A tyrosine on a loop of the target, with binder side chains gathered around its ring, marks this site on an MSMEG_0570 family nitrogen starvation response protein from Burkholderiales. The binder is a helical miniprotein of 92 residues.

Target: MPVTHFRVRWPDGEEADCYSPSSVVTGFFTPGEAYALADFVARSREALGLASERVRAKYGYACSAAMDQLAQIEDRAGRFGDVPEAAVTVIGFR

Starting binder: HESEAERRERRQRRQAEEDGRLLRRLMGNEEALIPFLAMLMDTMEADRIVRILKSAGLSPENIRLVFFLMLSHLAHENRALYEEVRRLFYAQ

Computed backbone of the complex, before any changes:
Amino acid sequence: MPVTHFRVRWPDGEEADCYSPSSVVTGFFTPGEAYALADFVARSREALGLASERVRAKYGYACSAAMDQLAQIEDRAGRFGDVPEAAVTVIGFR
Amino acid sequence: HESEAERRERRQRRQAEEDGRLLRRLMGNEEALIPFLAMLMDTMEADRIVRILKSAGLSPENIRLVFFLMLSHLAHENRALYEEVRRLFYAQ
């Protein structure tokens, strides 16, 4: 269950490293692929929710860092609600 | 008007306070405490862990116990993280 980061490029060109407490996020994105903004948020929500549940199953406690990352993604995505065809590129994992 | 960065900081502070309160409650129960510390070390980066430790408001004796448990039980696979948490905690 290694900590995994996924690097993204937001519609304005800004890059960010997004955190996940589990490598399960690698099953939700293909490196180099662009996702419609709403699809990116939905995939992130599912991936981080699953990662947090795996942490809870292993340790008995939910990972607050995973939910913080999801909240950051949702907050940033709100910046682009009026951008037609807004897309987020998943650059890769580390 | 609150910026995105300010919203992130406020959220992270609130979450650290919640985790810190949980940590404080667990100090009398090593059976529950060790899995909690393991979760922190396996899932978080040093700066977030330090924020939780500081938010818990632990006595000097209790923070020494936490670092002892981290070192003796949990740092084996991630000594660099243990050292960075300790360094940042005492740096200010």

Every structure and outcome here comes from computer prediction, not from an assay. Each step mutates the binder and is compared with the current lead, the best design so far.

## Step 1

Problem: Binder Arg7 forms a salt bridge with target Asp75, while Leu22 and Leu26, also in helix 1, pack against target Tyr61. Should I worry about R7Y/L22D/L26R?

Solution: Yes, predicted binding worsens greatly, and no reliable complex emerges. Losing an ion pair while placing charges beside an aromatic ring may be responsible.

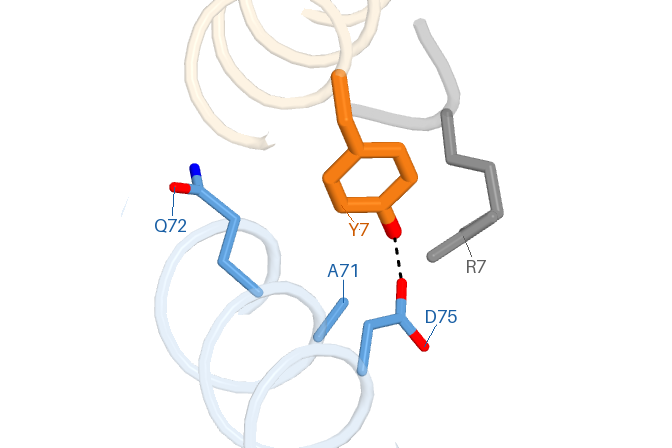
R7Y near target Ala71, Gln72 and Asp75, with the old side chain gray, the new one orange and target residues blue. These views use one predicted model apiece and draw its polar contacts as dashes; the text follows the consensus of the predictions, so the two can differ.

## Step 2

Problem: Binder Arg11 and Arg48 (helix 3) both pair with target Asp68 and touch Ala71 and Ala65, respectively. Binder Phe36 (helix 2) rests on target Tyr61. Which way does binding move with R11H/F36W/R48K?

Solution: Downward, in the prediction. Trp36 keeps the ring contact, but His11 turns to target Gln72 and Asp75, and Lys48 only grazes Ala65. Asp68 loses both salt bridges, a plausible cause.

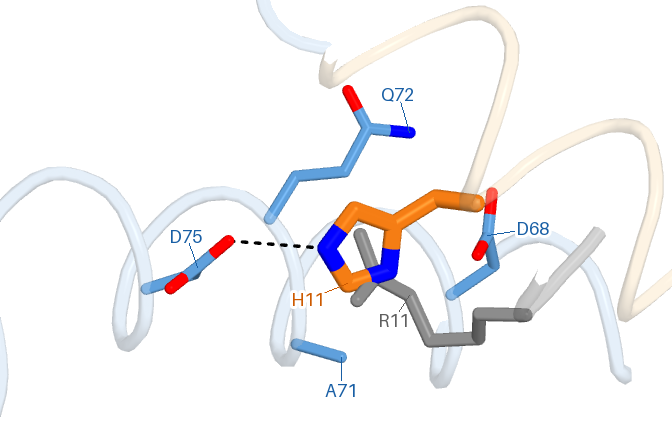
R11H with target Asp68, Ala71, Gln72 and Asp75.

## Step 3

Problem: Binder Gln12 hydrogen-bonds to target Asp68, Gln15 packs against it, and Arg48 pairs with its charge. Does Q12E/Q15R/R48P bind better or worse?

Solution: Far worse, by prediction, with no dependable binding arrangement. Glutamate may repel Asp68, and proline removes a salt bridge and could distort helix 3.

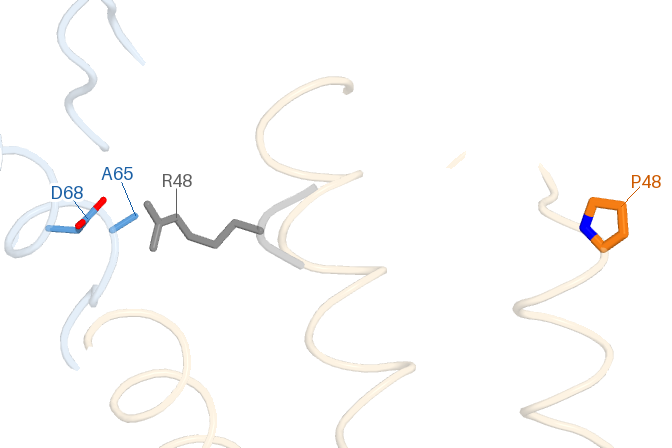
R48P laid onto the earlier pose, near target Ala65 and Asp68.

## Step 4

Problem: Binder Glu4 pairs with target Arg76 and Arg79, while Phe36 and Ala38 lie against target Tyr61 and Tyr59. If we make E4F/F36V/A38L, do we lose affinity?

Solution: Yes, predicted affinity falls sharply, and the binder's placement becomes uncertain. Lost charge pairing and altered fit against the tyrosines could both contribute.

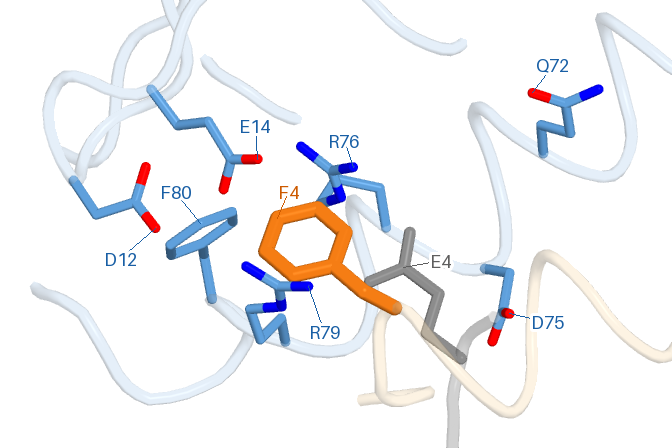
E4F laid onto the earlier pose, near target Asp75, Arg76 and Arg79.

## Step 5

Problem: Binder Ala32 makes a backbone hydrogen bond with target Tyr61, and binder Glu45, in a loop, hydrogen-bonds to target His5. Can I order A32K/E45S without fear of losing binding?

Solution: Yes, binding is expected to improve, and this becomes the current lead. Lys32 keeps the backbone bond, Ser45 has no stable partner, and binder Arg7 now also packs against target Asp75. The His5 bond seems dispensable, though the gain has no obvious source.

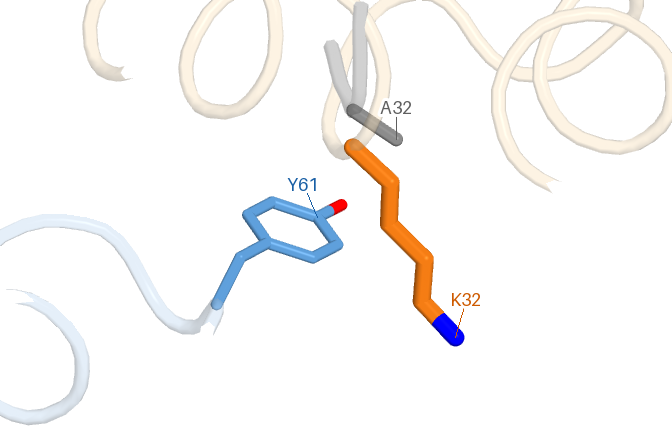
A32K beside target Tyr61.

## Step 6

Problem: Binder Glu4 pairs with target Arg76 and Arg79. Binder Thr43, ending helix 2, nestles against target Pro21 and Val55 and makes a backbone hydrogen bond with Tyr19. Might E4Q/T43F wreck binding?

Solution: Yes, predicted binding is much weaker, with no trustworthy complex. Glutamine lacks the charge for salt bridges, and phenylalanine may overfill the threonine's niche.

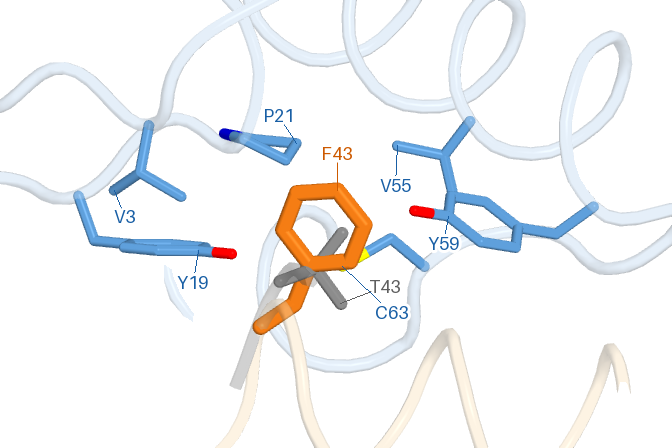
T43F among target Tyr19, Pro21, Val55 and Tyr59.

## Step 7

Problem: Binder Asp19 hydrogen-bonds to target Ser64, and binder Met39 packs against target Val55 and Tyr59. Where does D19S/M39G take binding?

Solution: Steeply downward in the model, which cannot place the binder with confidence. Glycine probably leaves a hydrophobic gap and loosens helix 2, while serine may fall short of Ser64.

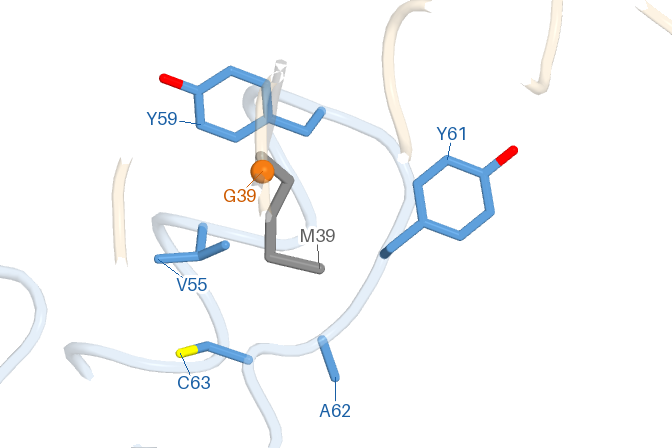
M39G laid onto the earlier pose, near target Val55, Tyr59 and Tyr61.

## Step 8

Problem: Binder Leu88, in helix 5, has no lasting contact with the target. Is L88R a better or worse binder?

Solution: Better, by prediction, and it becomes the current lead. Arg88 also stays clear of the target, and binder Arg11 stops packing against target Gln72. The contacts do not explain the gain.

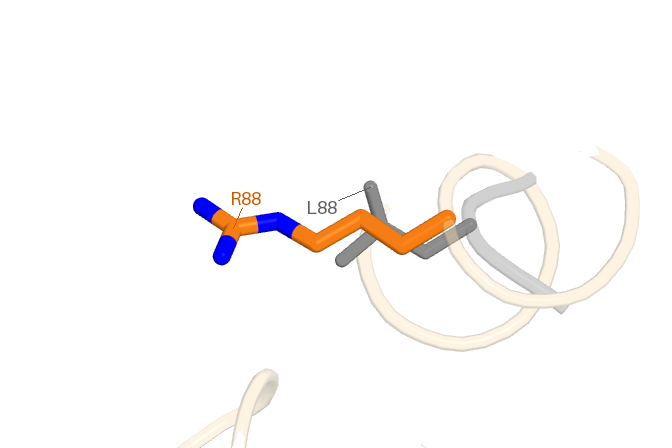
L88R, with no target residue close enough to draw.

## Step 9

Problem: Binder Glu4 pairs with target Arg76 and Arg79, while Asp19 bonds to target Ser64 and Phe36 packs on target Tyr61. Does E4D/D19E/F36L cost affinity?

Solution: Yes, computed affinity drops heavily. Glu19 and Leu36 keep their partners, but the shorter Asp4 reaches only Arg79. Side-chain length and aromatic packing may matter even in conservative swaps.

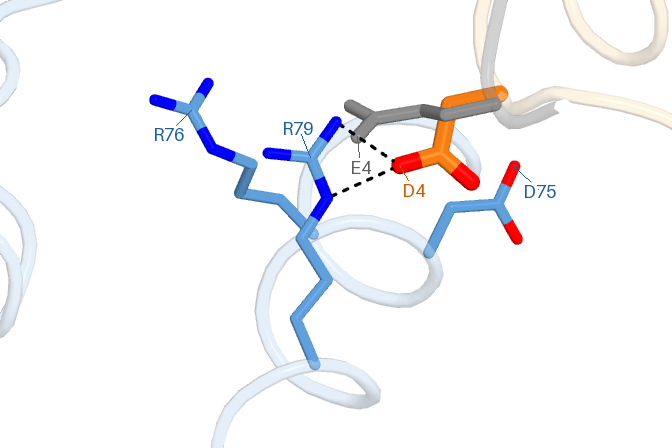
E4D with target Asp75, Arg76 and Arg79.

## Step 10

Problem: Binder Leu81, in helix 5, makes no steady target contact. Is L81G safe to order?

Solution: Yes, predicted binding holds about steady, though the current lead stays. Gly81 is likewise off the interface, which probably explains the tolerance.

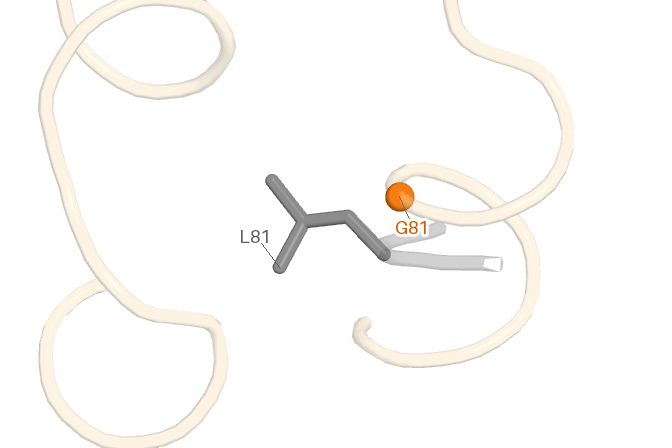
L81G, with no target residue within drawing range.

## Step 11

Problem: Binder Met44, in the loop after helix 2, brushes target Cys63, Ser64 and Ala65. Should M44L worry me?

Solution: Yes, binding is predicted to worsen. Leu44 brushes only Ala65, and binder Gln15 shifts from target Asp68 to Ser64. Flexible methionine may follow this surface better than branched leucine.

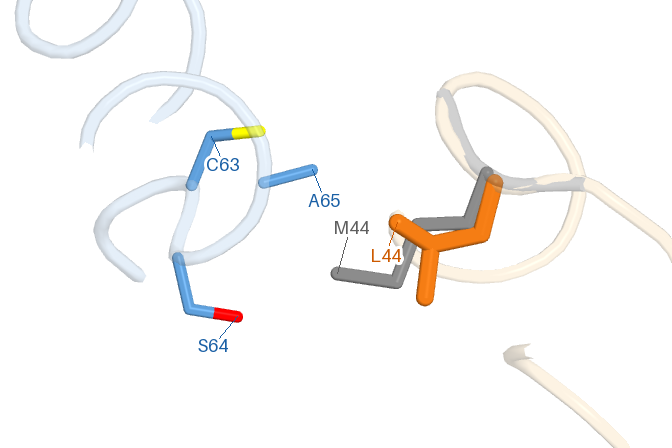
M44L near target Cys63, Ser64 and Ala65.

## Step 12

Problem: Binder Gln15 packs against target Asp68, while binder Ser55, in helix 3, has no regular target partner. Which direction does binding move with Q15Y/S55A?

Solution: Far downward, as modelled. Tyr15 spreads over target Ser64, Met67 and Asp68, and Ala55 stays off the interface. Binder Glu4 loses its salt bridge to target Arg76, and Arg7 its packing on Asp75. Helix 1 may have shifted, but neither mutation can be singled out.

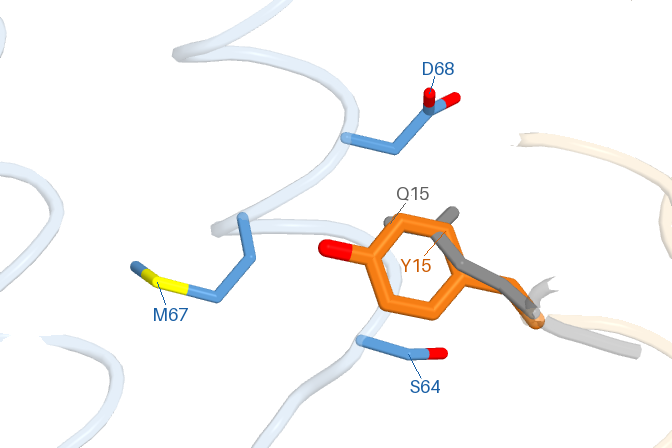
Q15Y with target Ser64, Met67 and Asp68.

## Step 13

Problem: Binder Arg8 packs on target Gln72, Met44 skims target Cys63 through Ala65, and Arg48 pairs with target Asp68. Would R8Y/M44V/R48E bind better or worse?

Solution: Much worse, the prediction says, and no convincing complex forms. Glu48 would face Asp68 with a like charge, a likely contributor.

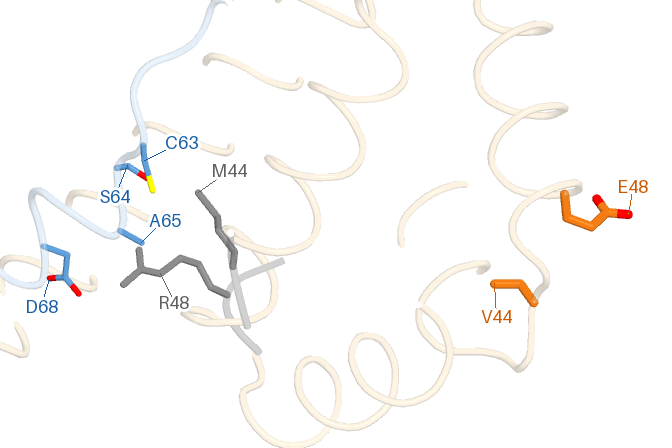
R48E and M44V laid onto the earlier pose, near target Cys63, Ser64, Ala65 and Asp68.

## Step 14

Problem: Binder Gln15 packs on target Asp68, Leu26 on target Tyr61, and Pro35 lightly touches both Tyr59 and Tyr61 of the target. Do we lose affinity with Q15Y/L26A/P35A?

Solution: No, we gain predicted affinity, and this becomes the current lead. Tyr15 covers target Ser64, Met67 and Asp68, while Ala26 and Ala35 make only glancing contacts. Binder Arg11 regains target Gln72, although Leu22 and Lys32 loosen from Tyr61. The broad tyrosine ring may help, but Q15Y also appears in step 12, so its companions evidently matter.

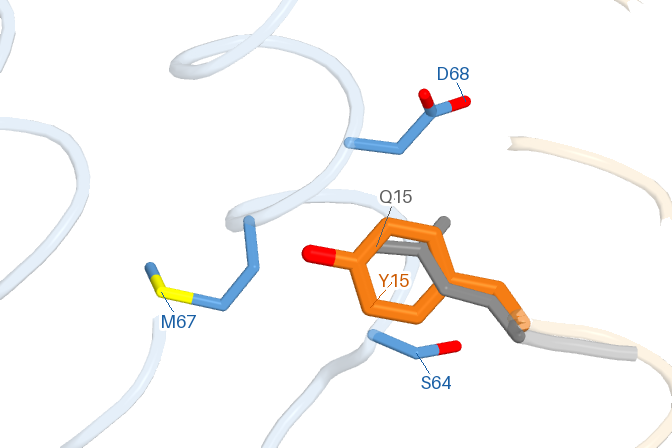
Q15Y against target Ser64, Met67 and Asp68.

## Step 15

Problem: Binder Leu22 now only grazes target Tyr61. Can I order L22G without risking binding?

Solution: No, predicted binding drops. Gly22 loses that contact, and binder Glu4 stops packing on target Arg76. Even light packing may count, or glycine may destabilize helix 1.

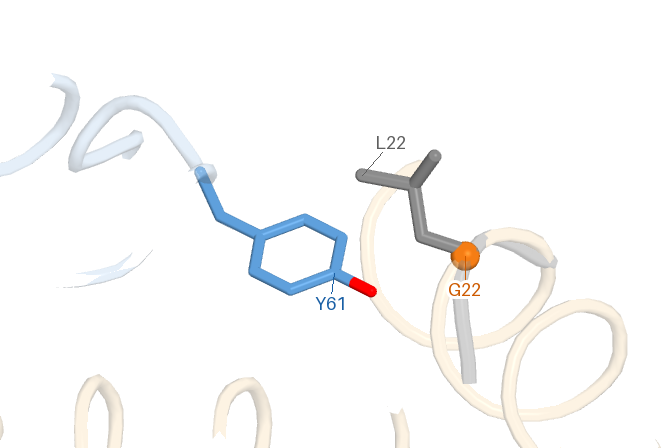
L22G near target Tyr61.

## Step 16

Problem: Binder Arg11 pairs with target Asp68 and packs on Ala71 and Gln72, while binder Gln12 hydrogen-bonds to Asp68. Could R11K/Q12K damage binding?

Solution: Yes, binding is expected to weaken. Lys11 pairs with target Asp75 instead, and Lys12 scarcely reaches Asp68. Positive charge alone seems unable to replace the original hydrogen-bonding geometry.

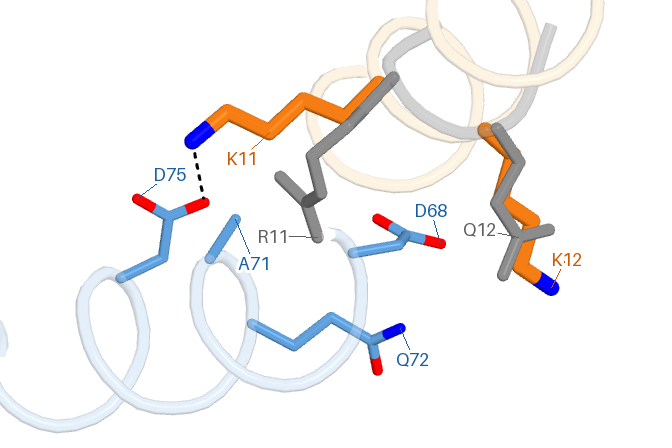
R11K and Q12K with target Asp68, Ala71, Gln72 and Asp75.

## Step 17

Problem: Binder Ala35 brushes target Tyr59 and Tyr61, Phe36 packs on Tyr61, and Arg48 touches target Ala65 and pairs with Asp68. Which way does A35S/F36L/R48F move binding?

Solution: Sharply downward, by prediction. Ser35 gains a hydrogen bond to the Tyr59 backbone, Leu36 still meets Tyr61, and Phe48 retains Ala65. The lost salt bridge and the lost ring at position 36 probably outweigh the new bond.

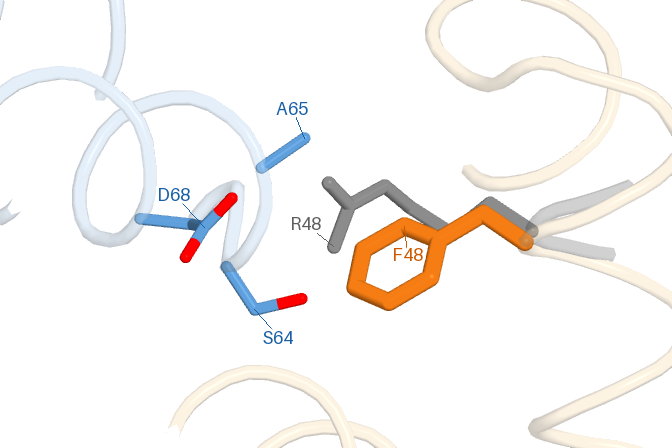
R48F near target Ser64, Ala65 and Asp68.

## What the target wants

The best design comes from step 14 and carries Q15Y/L26A/A32K/P35A/E45S/L88R. It is predicted to bind far better than the starting binder, with a confidently modelled interface.

Final binder: HESEAERRERRQRRYAEEDGRLLRRAMGNEEKLIAFLAMLMDTMSADRIVRILKSAGLSPENIRLVFFLMLSHLAHENRALYEEVRRRFYAQ

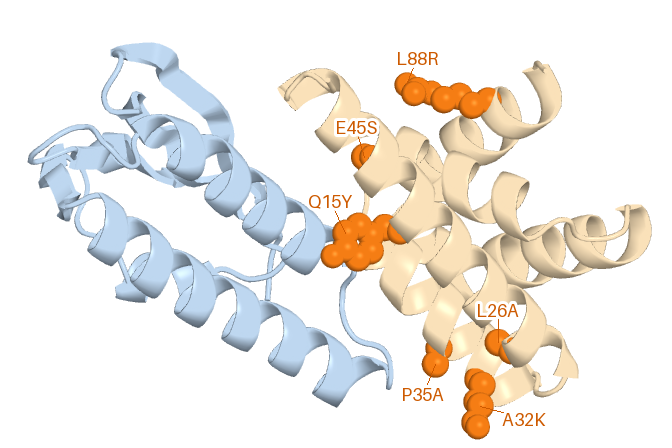
The final complex, with the target pale blue, the binder pale orange and side chains that differ from the start as orange spheres.

Along the target's charged helix, the predictions favor binder Glu4 facing Arg76 and Arg79, Arg7 facing Asp75, and Arg11, Gln12 and Arg48 around Asp68. Binder Asp19 bonds to target Ser64, and Tyr15 can cover the neighboring surface, depending on the accompanying mutations.

On the hydrophobic side, they favor binder Phe36 against target Tyr61, Met39 against Val55 and Tyr59, Ala38 and Asp42 beside Tyr59, and a compact Thr43 against Pro21 and Val55. Most of these preferences are inferred from grouped mutations or from contacts alone, whereas single mutations support keeping binder Leu22 and Met44.

The predictions argue against stripping salt bridges from target Asp68, placing acids beside it, shortening or neutralizing binder Glu4, adding bulk at binder position 43, and putting glycine at the interface.